Mutating a helical minibinder against a Neorhodopirellula GTP-binding protein

The target was a GTP-binding protein from Neorhodopirellula lusitana, or possibly one domain of it.

Target sequence: MIHTKDSIELLNSIIGLGSGRHLIAITGSPGAGKSTLVERVLRELNAGGEELAVVVPMDGYHFDNAILKQNGWEDRKGAPYTFDVMALARDLERILANDTVFVPVFDRVLDCSRGFAREVRPEHQYVLVEGNYLCCQDGPWPAIGASFSLHIHIEVDRATLRQRLIQRWLDHNLDQPAAVARTDNNDMRNVDWVSKHNRKPDILYCPS

Starting binder sequence: MSRRIRRLRFRIRILLGLIRNVFFRELKIQRKINKSGSSTEEQERERAELSERSQALAEELREVRERLREARARER

Structure prediction before any mutation:
């Protein structure tokens, strides 16, 4: 396992995988900064003018709010069991088979997943799969974790994650008590679940 | 596509089908737990068994994918 603060080392590890198509897991707890890292890595991989990399976000596979309501899961939105893990597994297998695959992307304005929203093509040598639970060793997630050539995990201490998650709810117009309750009763349960079940990564990325 | 590559791809489809069955059983248990507000000891035992099976199937899937990658490299 490699420890690093340097995104250049991440890029070198990805490029060092060699020829062929590679699925790369970029994981971390809620609030860890996965999207920021993924965007940086994507930009660097594509800097040569050819689109070598594409992002497949786990959040696109989140069950619709109607499904959450039917199952009484509204209070646990984002929990490990609120994702269509088999749909993700199926799409990753099709990607590994060198098919063109159209994957969903979560739309934050509409608060829903939009199907067939991003094209993953055979010329995408690096498929960056970003999400909390991709390499966790409980429930159905091991099938997802079996797909990756490389696992990069973002490590952020629990207190910092909590502060970031509270602020995120405040930014979404909750008052302080509501933001704390949403964070502690849902988000931090997901943080603790990741901490308990995540497998040992190939690279532990510690940005601060 | 060689006969070896076809057999390995078919085996992957089999494994994913078995994993799908585990996923649906886990989902069904989670629906019952949320309805009742808590889990029973029997439900927790079944979840643990399904998790162990999921891990075993995932390891087999990883191994078959490795063999497939090697077979494709030889066919190039």
């Amino acid at each position: 396992m490699i420890h690093t603060k340097d995104s250049i080392e991440l890029l070198n590890s990805i490029i060092g995988l060699g020829s062929g198509r590679h699925l790369i897991a970029i994981t971390g707890s809620p609030g860890a900064g996965k999207s920021t890292l993924v965007e940086r890595v994507l930009r660097e991989l594509n800097a040569g003018g050819e689109e070598l990399a594409v992002v497949v976000p786990m959040d696109g596979y989140h069950f619709d709010n109607a499904i959450l309501k039917q199952n009484g899961w509204e209070d646990r939105k984002g929990a490990p069991y609120t994702f269509d893990v088999m749909a993700l597994a199926r799409d990753l297998e099709r990607i590994l088979a060198n098919d063109t695959v159209f994957v969903p992307v979560f739309d934050r304005v509409l608060d829903c997943s939009r199907g067939f929203a991003r094209e993953v093509r055979p010329e995408h040598q690096y498929v960056l799969v970003e999400g909390n639970y991709l390499c966790c060793q409980d429930g159905p997630w091991p099938a997802i974790g079996a797909s990756f050539s490389l696992h990069i995990h973002i490590e952020v201490d629990r207190a910092t994650l909590r502060q970031r998650l509270i602020q995120r709810w405040l930014d979404h117009n909750l008052d302080q008590p509501a933001a704390v309750a949403r964070t502690d009763n849902n988000d931090m349960r997901n943080v603790d679940w990741v901490s308990k079940h995540n497998r040992k990564p190939d690279i532990l990325y510690c940005p601060s | 596509m060689s006969r070896r590559i076809r057999r390995l791809r078919f085996r992957i489809r089999i494994l994913l089908g078995l994993i799908r069955n585990v996923f649906f059983r886990e989902l069904k248990i989670q629906r019952k737990i949320n309805k009742s507000g808590s889990s029973t000891e029997e439900q927790e035992r079944e979840r643990a068994e399904l998790s162990e099976r999921s891990q075993a199937l995932a390891e087999e899937l990883r191994e078959v994918r490795e063999r497939l990658r090697e077979a494709r490299a030889r066919e190039r």

Every structure and every effect on binding described here came from computation, and none was measured in an experiment.

1. The first variant carried Phe23Leu. The binder's Phe23, in its first helix, lay against target residues Val85, Met86 and Pro140. The mutation was computed to be highly unfavorable, and no reliable bound arrangement emerged. Leucine is hydrophobic too, so this patch probably needed the size or flat shape of the aromatic ring.

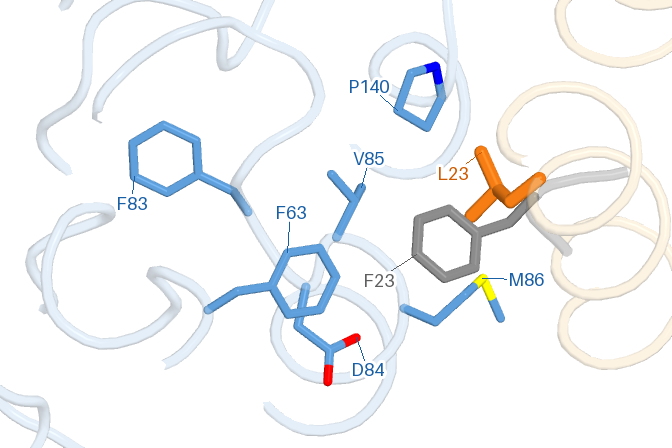
Phe23Leu near target Val85, Met86 and Pro140, with the old side chain in gray, the new one in orange and target residues in blue. Dashes in these pictures mark polar contacts in a single prediction; the discussion ignores those that don't recur across predictions.

2. Glu26Leu and Ser51Phe came together. Glu26, in the first helix, touched the target's Gly139, while Ser51, in the second, hydrogen-bonded to its Asp138. In silico, the variant performed about as well as the starting design, which was kept. The binder docked differently, however, with Leu26 on target Ile15 and Phe51 on Gly16, so the tie said little about either mutation at the original site.

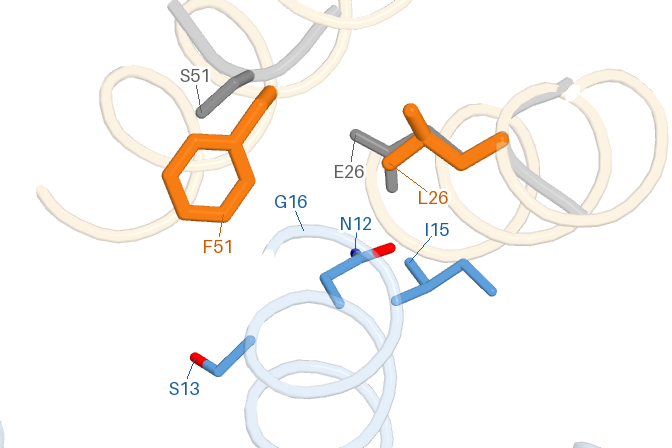
Ser51Phe and Glu26Leu near target Ile15 and Gly16, with the old binder overlaid on the new pose.

3. Next came Arg31Asn with Arg65Met. In the first helix, Arg31 hydrogen-bonded to target Asn71 and rested against Trp73. In the second, Arg65 formed a salt bridge with target Glu93, leaned on Leu96 and hydrogen-bonded to Ser147. This variant underperformed badly in silico and could not be placed on the target with confidence. Losing polar contacts in two distant places may have been responsible, though the mutations' shares could not be separated.

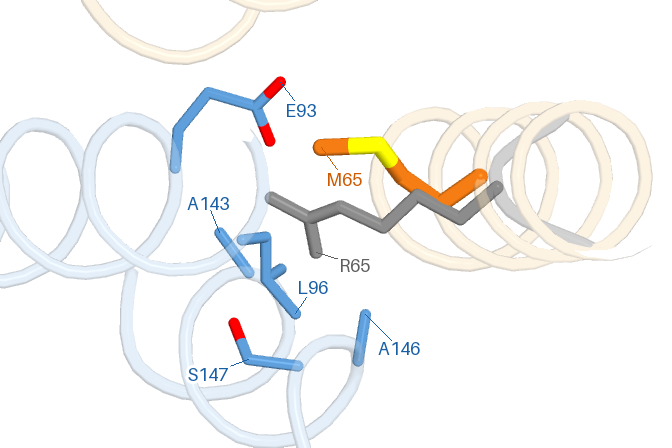
Arg65Met near target Glu93, Leu96 and Ser147, with the variant overlaid on the earlier design's pose.

4. Arg65Ile, on its own, replaced the arginine that reached target Glu93, Leu96 and Ser147. It was expected to reduce affinity sharply. Ile65 sat against the target's Leu96 and Ala146 but could form neither the salt bridge nor the hydrogen bond. The binder's Arg9 picked up target Glu93, Ala97 and Asp99, evidently without making up the difference. Position 65 seemed to need a long, charged side chain.

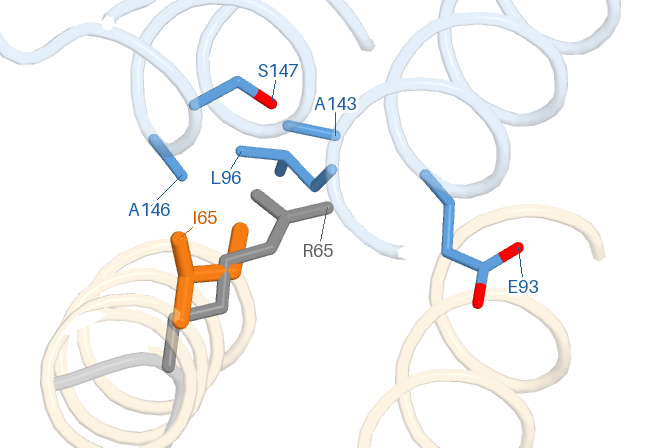
Arg65Ile near target Glu93, Leu96, Ala146 and Ser147.

5. This variant combined Arg20Ser and Gln55Gly. Arg20, in the first helix, lay on target Met86. Gln55, in the second, hydrogen-bonded to the backbone of target Gln137 and rested against that residue and Pro142. The pair was computed to be unfavorable. Ser20 still reached Met86, and the binder's Asn34 gained a hydrogen bond to target Tyr81, but Gly55 only grazed Pro142. Glycine gave up the bond to Gln137 and tends to destabilize helices, making it a plausible but unproven culprit.

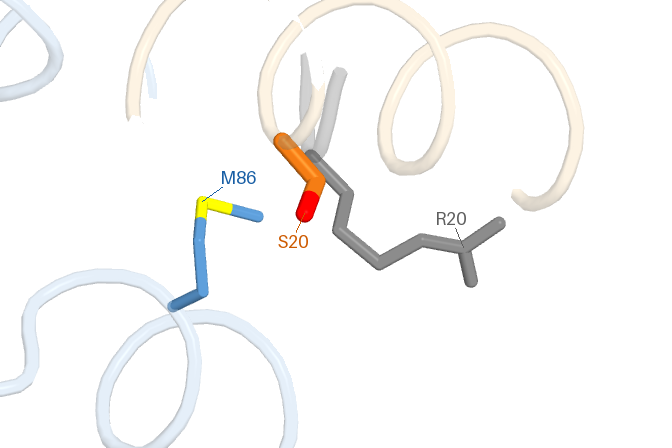
Arg20Ser beside target Met86.

6. Ala58Glu and Arg72Lys both changed the second helix. Ala58 sat against the target's Pro142, and Arg72 just brushed its Leu96. A large drop in affinity was expected, and the complex had no dependable pose. Glutamate put bulk and charge where a methyl group had met a proline ring, which looked more disruptive than the conservative swap at 72, although this variant could not tell them apart.

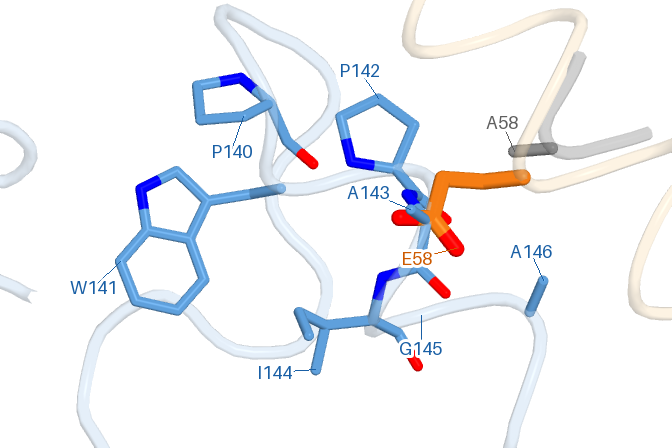
Ala58Glu near target Pro142, with the variant overlaid on the earlier design's pose.

7. Gln55Arg was paired with Arg65Gln. Gln55 had engaged target Gln137 and Pro142, and Arg65 had engaged Glu93, Leu96 and Ser147. The variant underperformed the starting design in silico. Arg55 preserved the glutamine's contacts, including the backbone hydrogen bond, whereas Gln65 only skimmed the target's Leu96, Ala146 and Ser147. The missing salt bridge was the likeliest cause, as with isoleucine.

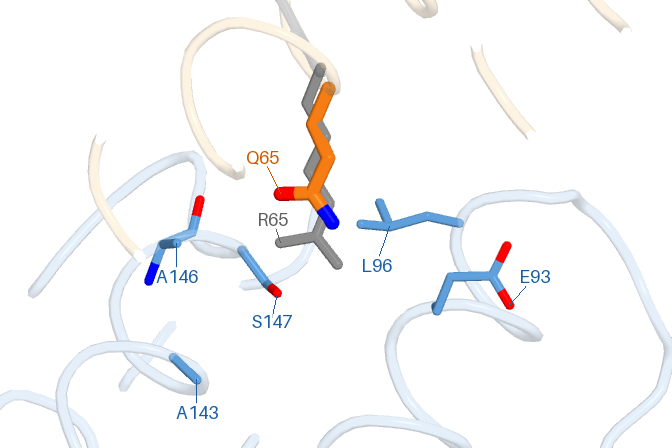
Arg65Gln near target Glu93, Leu96, Ala146 and Ser147.

8. Gln30Leu and Arg31Trp altered neighbors in the first helix. Gln30 touched target Trp73 and Tyr81, while Arg31 touched Trp73 and hydrogen-bonded to Asn71. Together they were expected to reduce affinity. Leu30 retained only Tyr81, and Trp31 spread over the target's Ile67, Asn71 and Trp73 without the hydrogen bond. Elsewhere, the binder's Phe23 slipped off Val85 and its Arg65 off Leu96, although other contacts formed. The new side chains may have nudged the binder out of its better fit.

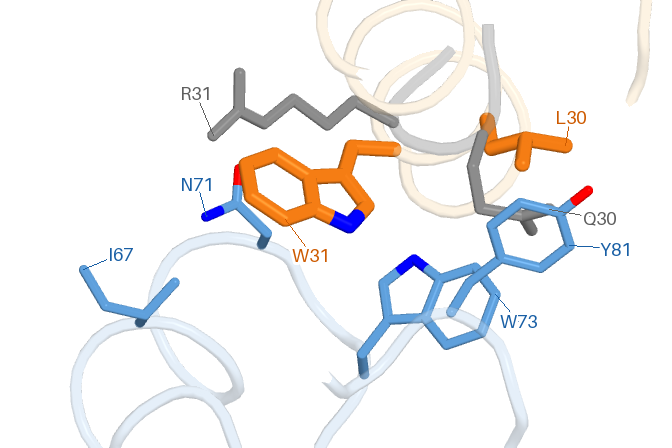
Arg31Trp and Gln30Leu near target Ile67, Asn71, Trp73 and Tyr81.

9. Arg20Gln and Arg72Lys replaced one arginine lying on target Met86 and another at the fringe of Leu96. The pair was computed to be roughly neutral and was not kept. Gln20 stayed on Met86 and added a hydrogen bond to target Arg90, while Lys72 made no lasting contact. Neither arginine appeared essential, which pointed to glutamate as the trouble in variant 6.

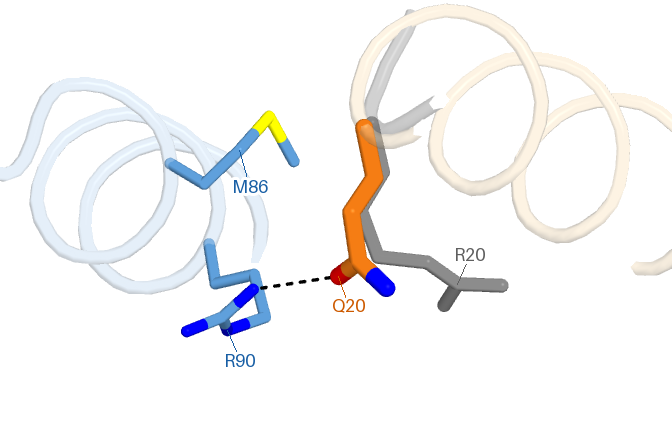
Arg20Gln near target Met86 and Arg90.

10. Ala58Asp changed only the alanine facing target Pro142. It underperformed by a wide margin in silico, leaving the binder without a credible docked position. Both acidic residues tried here had now been associated with the same collapse. The close approach to the proline probably left little room for a larger side chain and little water for a charge.

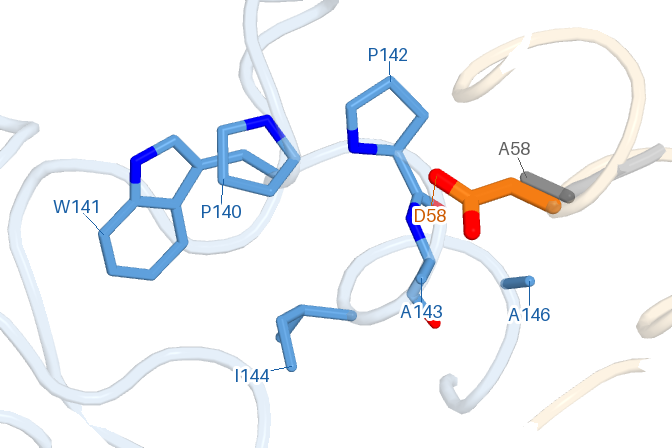
Ala58Asp near target Pro142, with the variant overlaid on the earlier design's pose.

11. Gln30Met replaced the glutamine touching target Trp73 and Tyr81. It outperformed the starting design in silico and became the best design so far. Met30 contacted only Tyr81, but the binder's Asn34 and Ser51 gained hydrogen bonds to the backbones of target Asn71 and Gln137, respectively, and its Ser54 settled against Pro142. A flexible, sulfur-containing side chain suits an aromatic face and may have let both helices seat better. Hydrophobicity alone was a doubtful explanation, since leucine had also reached Tyr81 in the weaker variant 8, albeit alongside Trp31.

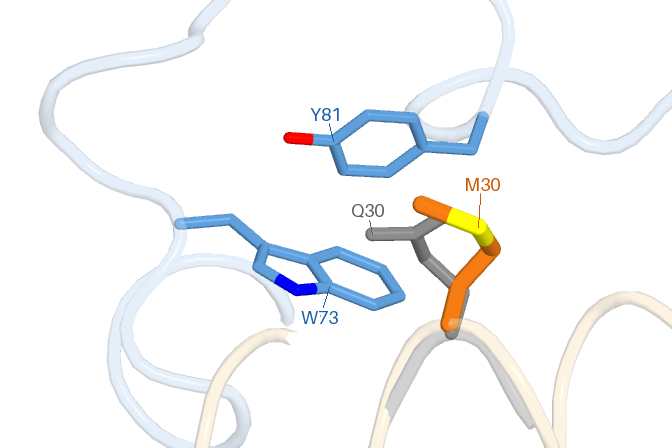
Gln30Met near target Trp73 and Tyr81.

12. With Met30 carried forward, Leu27Tyr enlarged a first-helix residue that lay on target Trp73. Affinity was expected to stay about the same, so leucine remained. Tyr27 contacted the target's Phe63 and Trp73 and hydrogen-bonded to Asn71, but the binder's Arg31 lost touch with Trp73. The tyrosine may simply have traded one interaction for another.

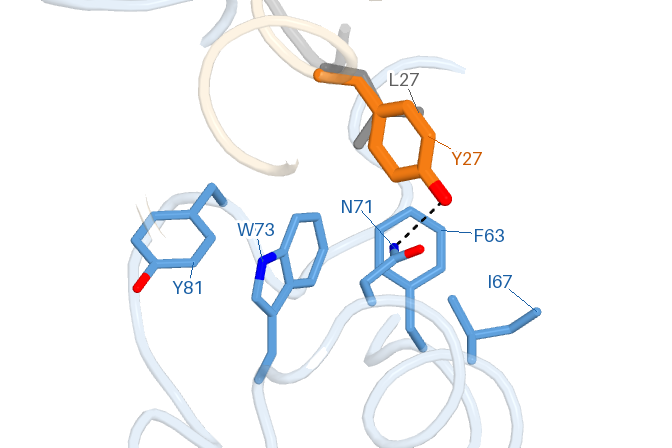
Leu27Tyr near target Phe63, Asn71 and Trp73.

13. Phe23Ala removed the ring that met target Val85, Met86 and Pro140. The computed effect was strongly unfavorable. Ala23 still touched Met86 and Pro140 but no longer reached Val85. Together with the leucine result, this suggested that smaller aliphatic side chains could not fill the patch.

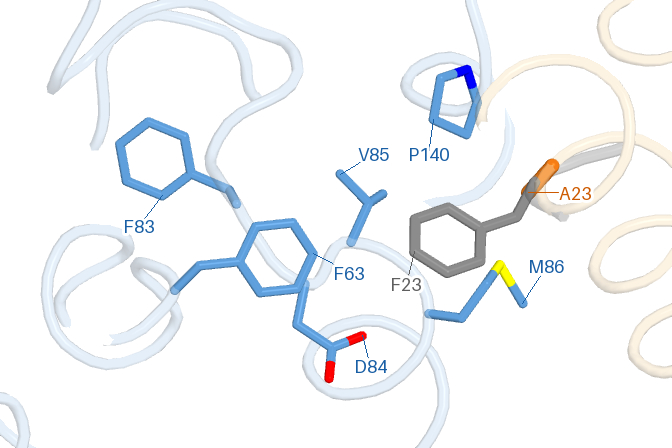
Phe23Ala near target Val85, Met86 and Pro140.

14. Arg62Lys altered a second-helix residue that only grazed target Ala146. In silico, it was about level with the best design so far and was not adopted. Lys62 made the same glancing contact, as might be expected when one positive residue replaces another at the rim.

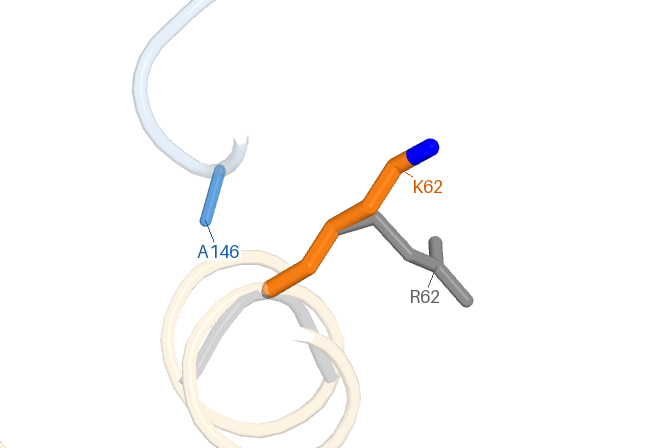
Arg62Lys beside target Ala146.

15. Ile12Val and Leu27Lys changed first-helix residues resting on target Glu93 and Trp73, respectively. The combination was computed to be unfavorable. Both new side chains kept those partners, but the binder's Arg31 no longer lay against Asn71 or Trp73, and its Glu26 came close to the like-charged target Asp138. Lys27 may have repelled nearby Arg31, though the smaller Val12 could also have contributed.

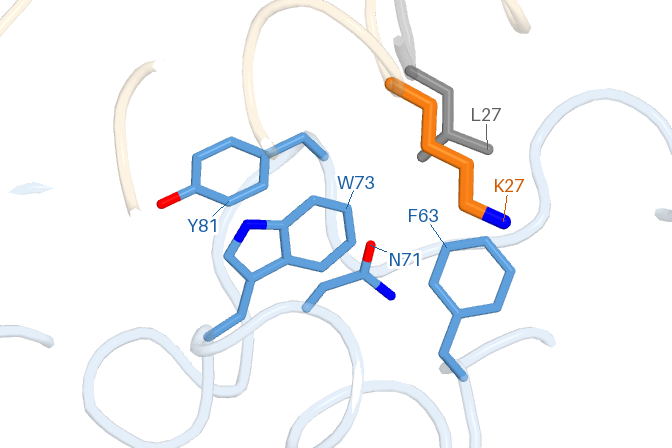
Leu27Lys near target Asn71 and Trp73.

16. Glu26Trp arrived with Arg31Lys. In the best design so far, Glu26 made only faint contact with target Gly139 and Pro140, while Arg31 hydrogen-bonded to Asn71 and touched Trp73. The pair was expected to enhance affinity, and both mutations were carried forward alongside Met30. Trp26 lay across the target's Pro80, Tyr81, Gly139 and Pro140, and Lys31 kept only a nonbonded contact with Asn71. The binder's Leu27 moved from Trp73 to Tyr81, and its Phe23 also reached Asp84. A broad indole ring suits prolines and tyrosine, and the swap removed a negative charge near Asp138, so tryptophan was the likelier source of the gain, though it was never tested alone.

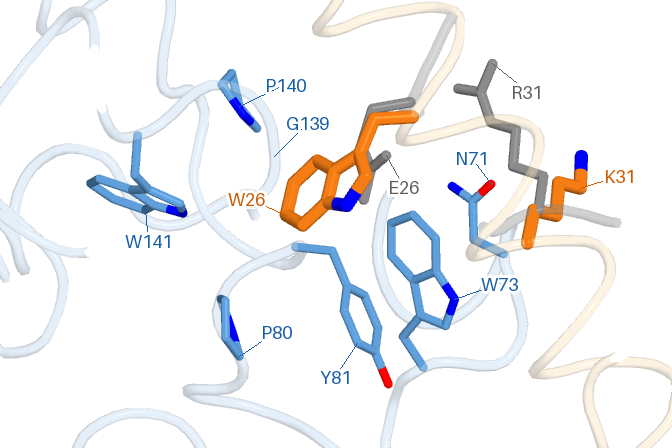
Glu26Trp and Arg31Lys near target Asn71, Trp73, Pro80, Tyr81, Gly139 and Pro140.

17. Arg20Gln and Leu27Tyr were tried on this new background, where Arg20 lay on target Met86 and Leu27 on Tyr81. The computed effect was close to neutral, and neither was kept. Gln20 again hydrogen-bonded to target Arg90, and Tyr27 again reached Phe63, Trp73 and Asn71. These gains may have been offset as the binder's Phe23 lost Asp84 and its Ser51 lost the hydrogen bond to Asp138.

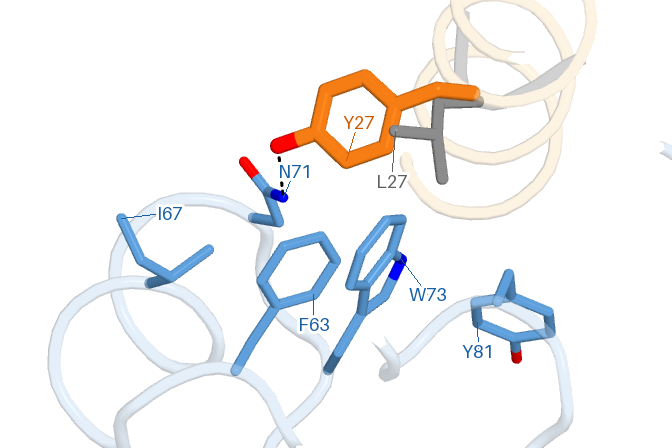
Leu27Tyr near target Phe63, Asn71, Trp73 and Tyr81.

18. Arg20Gln was combined with Gln55Arg, changing the residues on target Met86 and on Gln137 and Pro142. The variant matched the best design so far in silico without displacing it. Gln20 once more bonded to target Arg90, and Arg55 reproduced the glutamine's contacts. That tolerance strengthened the case that Arg65Gln had caused the setback in variant 7.

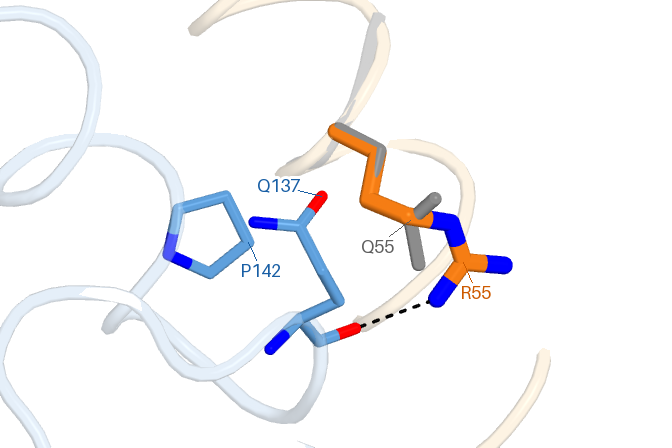
Gln55Arg near target Gln137 and Pro142.

The best design overall was variant 16, carrying Glu26Trp, Gln30Met and Arg31Lys. It far outperformed the starting design in silico, and its interface was predicted with confidence.

Final binder sequence: MSRRIRRLRFRIRILLGLIRNVFFRWLKIMKKINKSGSSTEEQERERAELSERSQALAEELREVRERLREARARER

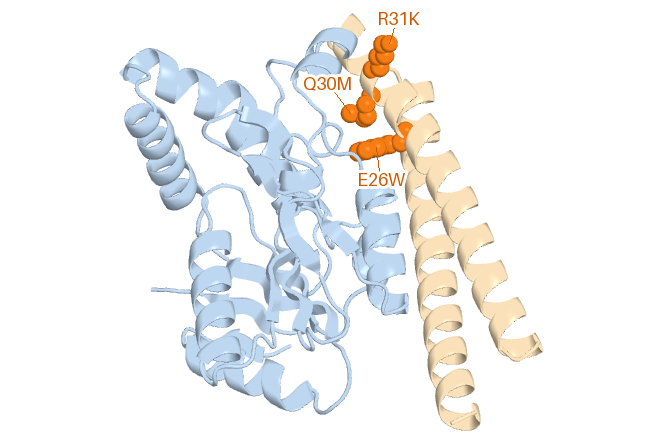
The final complex, with the target in pale blue, the binder in pale orange and side chains that differ from the start as orange spheres.

For this target, the predictions favored a hydrophobic face on the binder's first helix. They called for an aromatic phenylalanine at 23 over target Val85, Met86 and Pro140, and flexible methionine at 30 against Tyr81. They also favored tryptophan at 26 across Pro80, Tyr81, Gly139 and Pro140, at least when paired with Lys31 beside Asn71.

On the second helix, they favored small alanine at 58 against target Pro142 and arginine at 65 to reach Glu93 and Ser147. Glutamine or arginine at 55 could bond to the backbone of target Gln137, while the binder's Arg47, Ser51 and Ser54 made polar contacts with Asp138 and Gly139 in the same loop. Positions 20, 62 and 72 tolerated modest swaps, and 27 accepted leucine or tyrosine.

The predictions argued most strongly against shrinking Phe23, putting an acid at 58 or removing the charge at 65. Glycine at 55, lysine at 27 and tryptophan at 31 were also suspect, though each appeared only with a second mutation. Extra contacts alone did not ensure higher predicted affinity, since they often came at the cost of existing ones.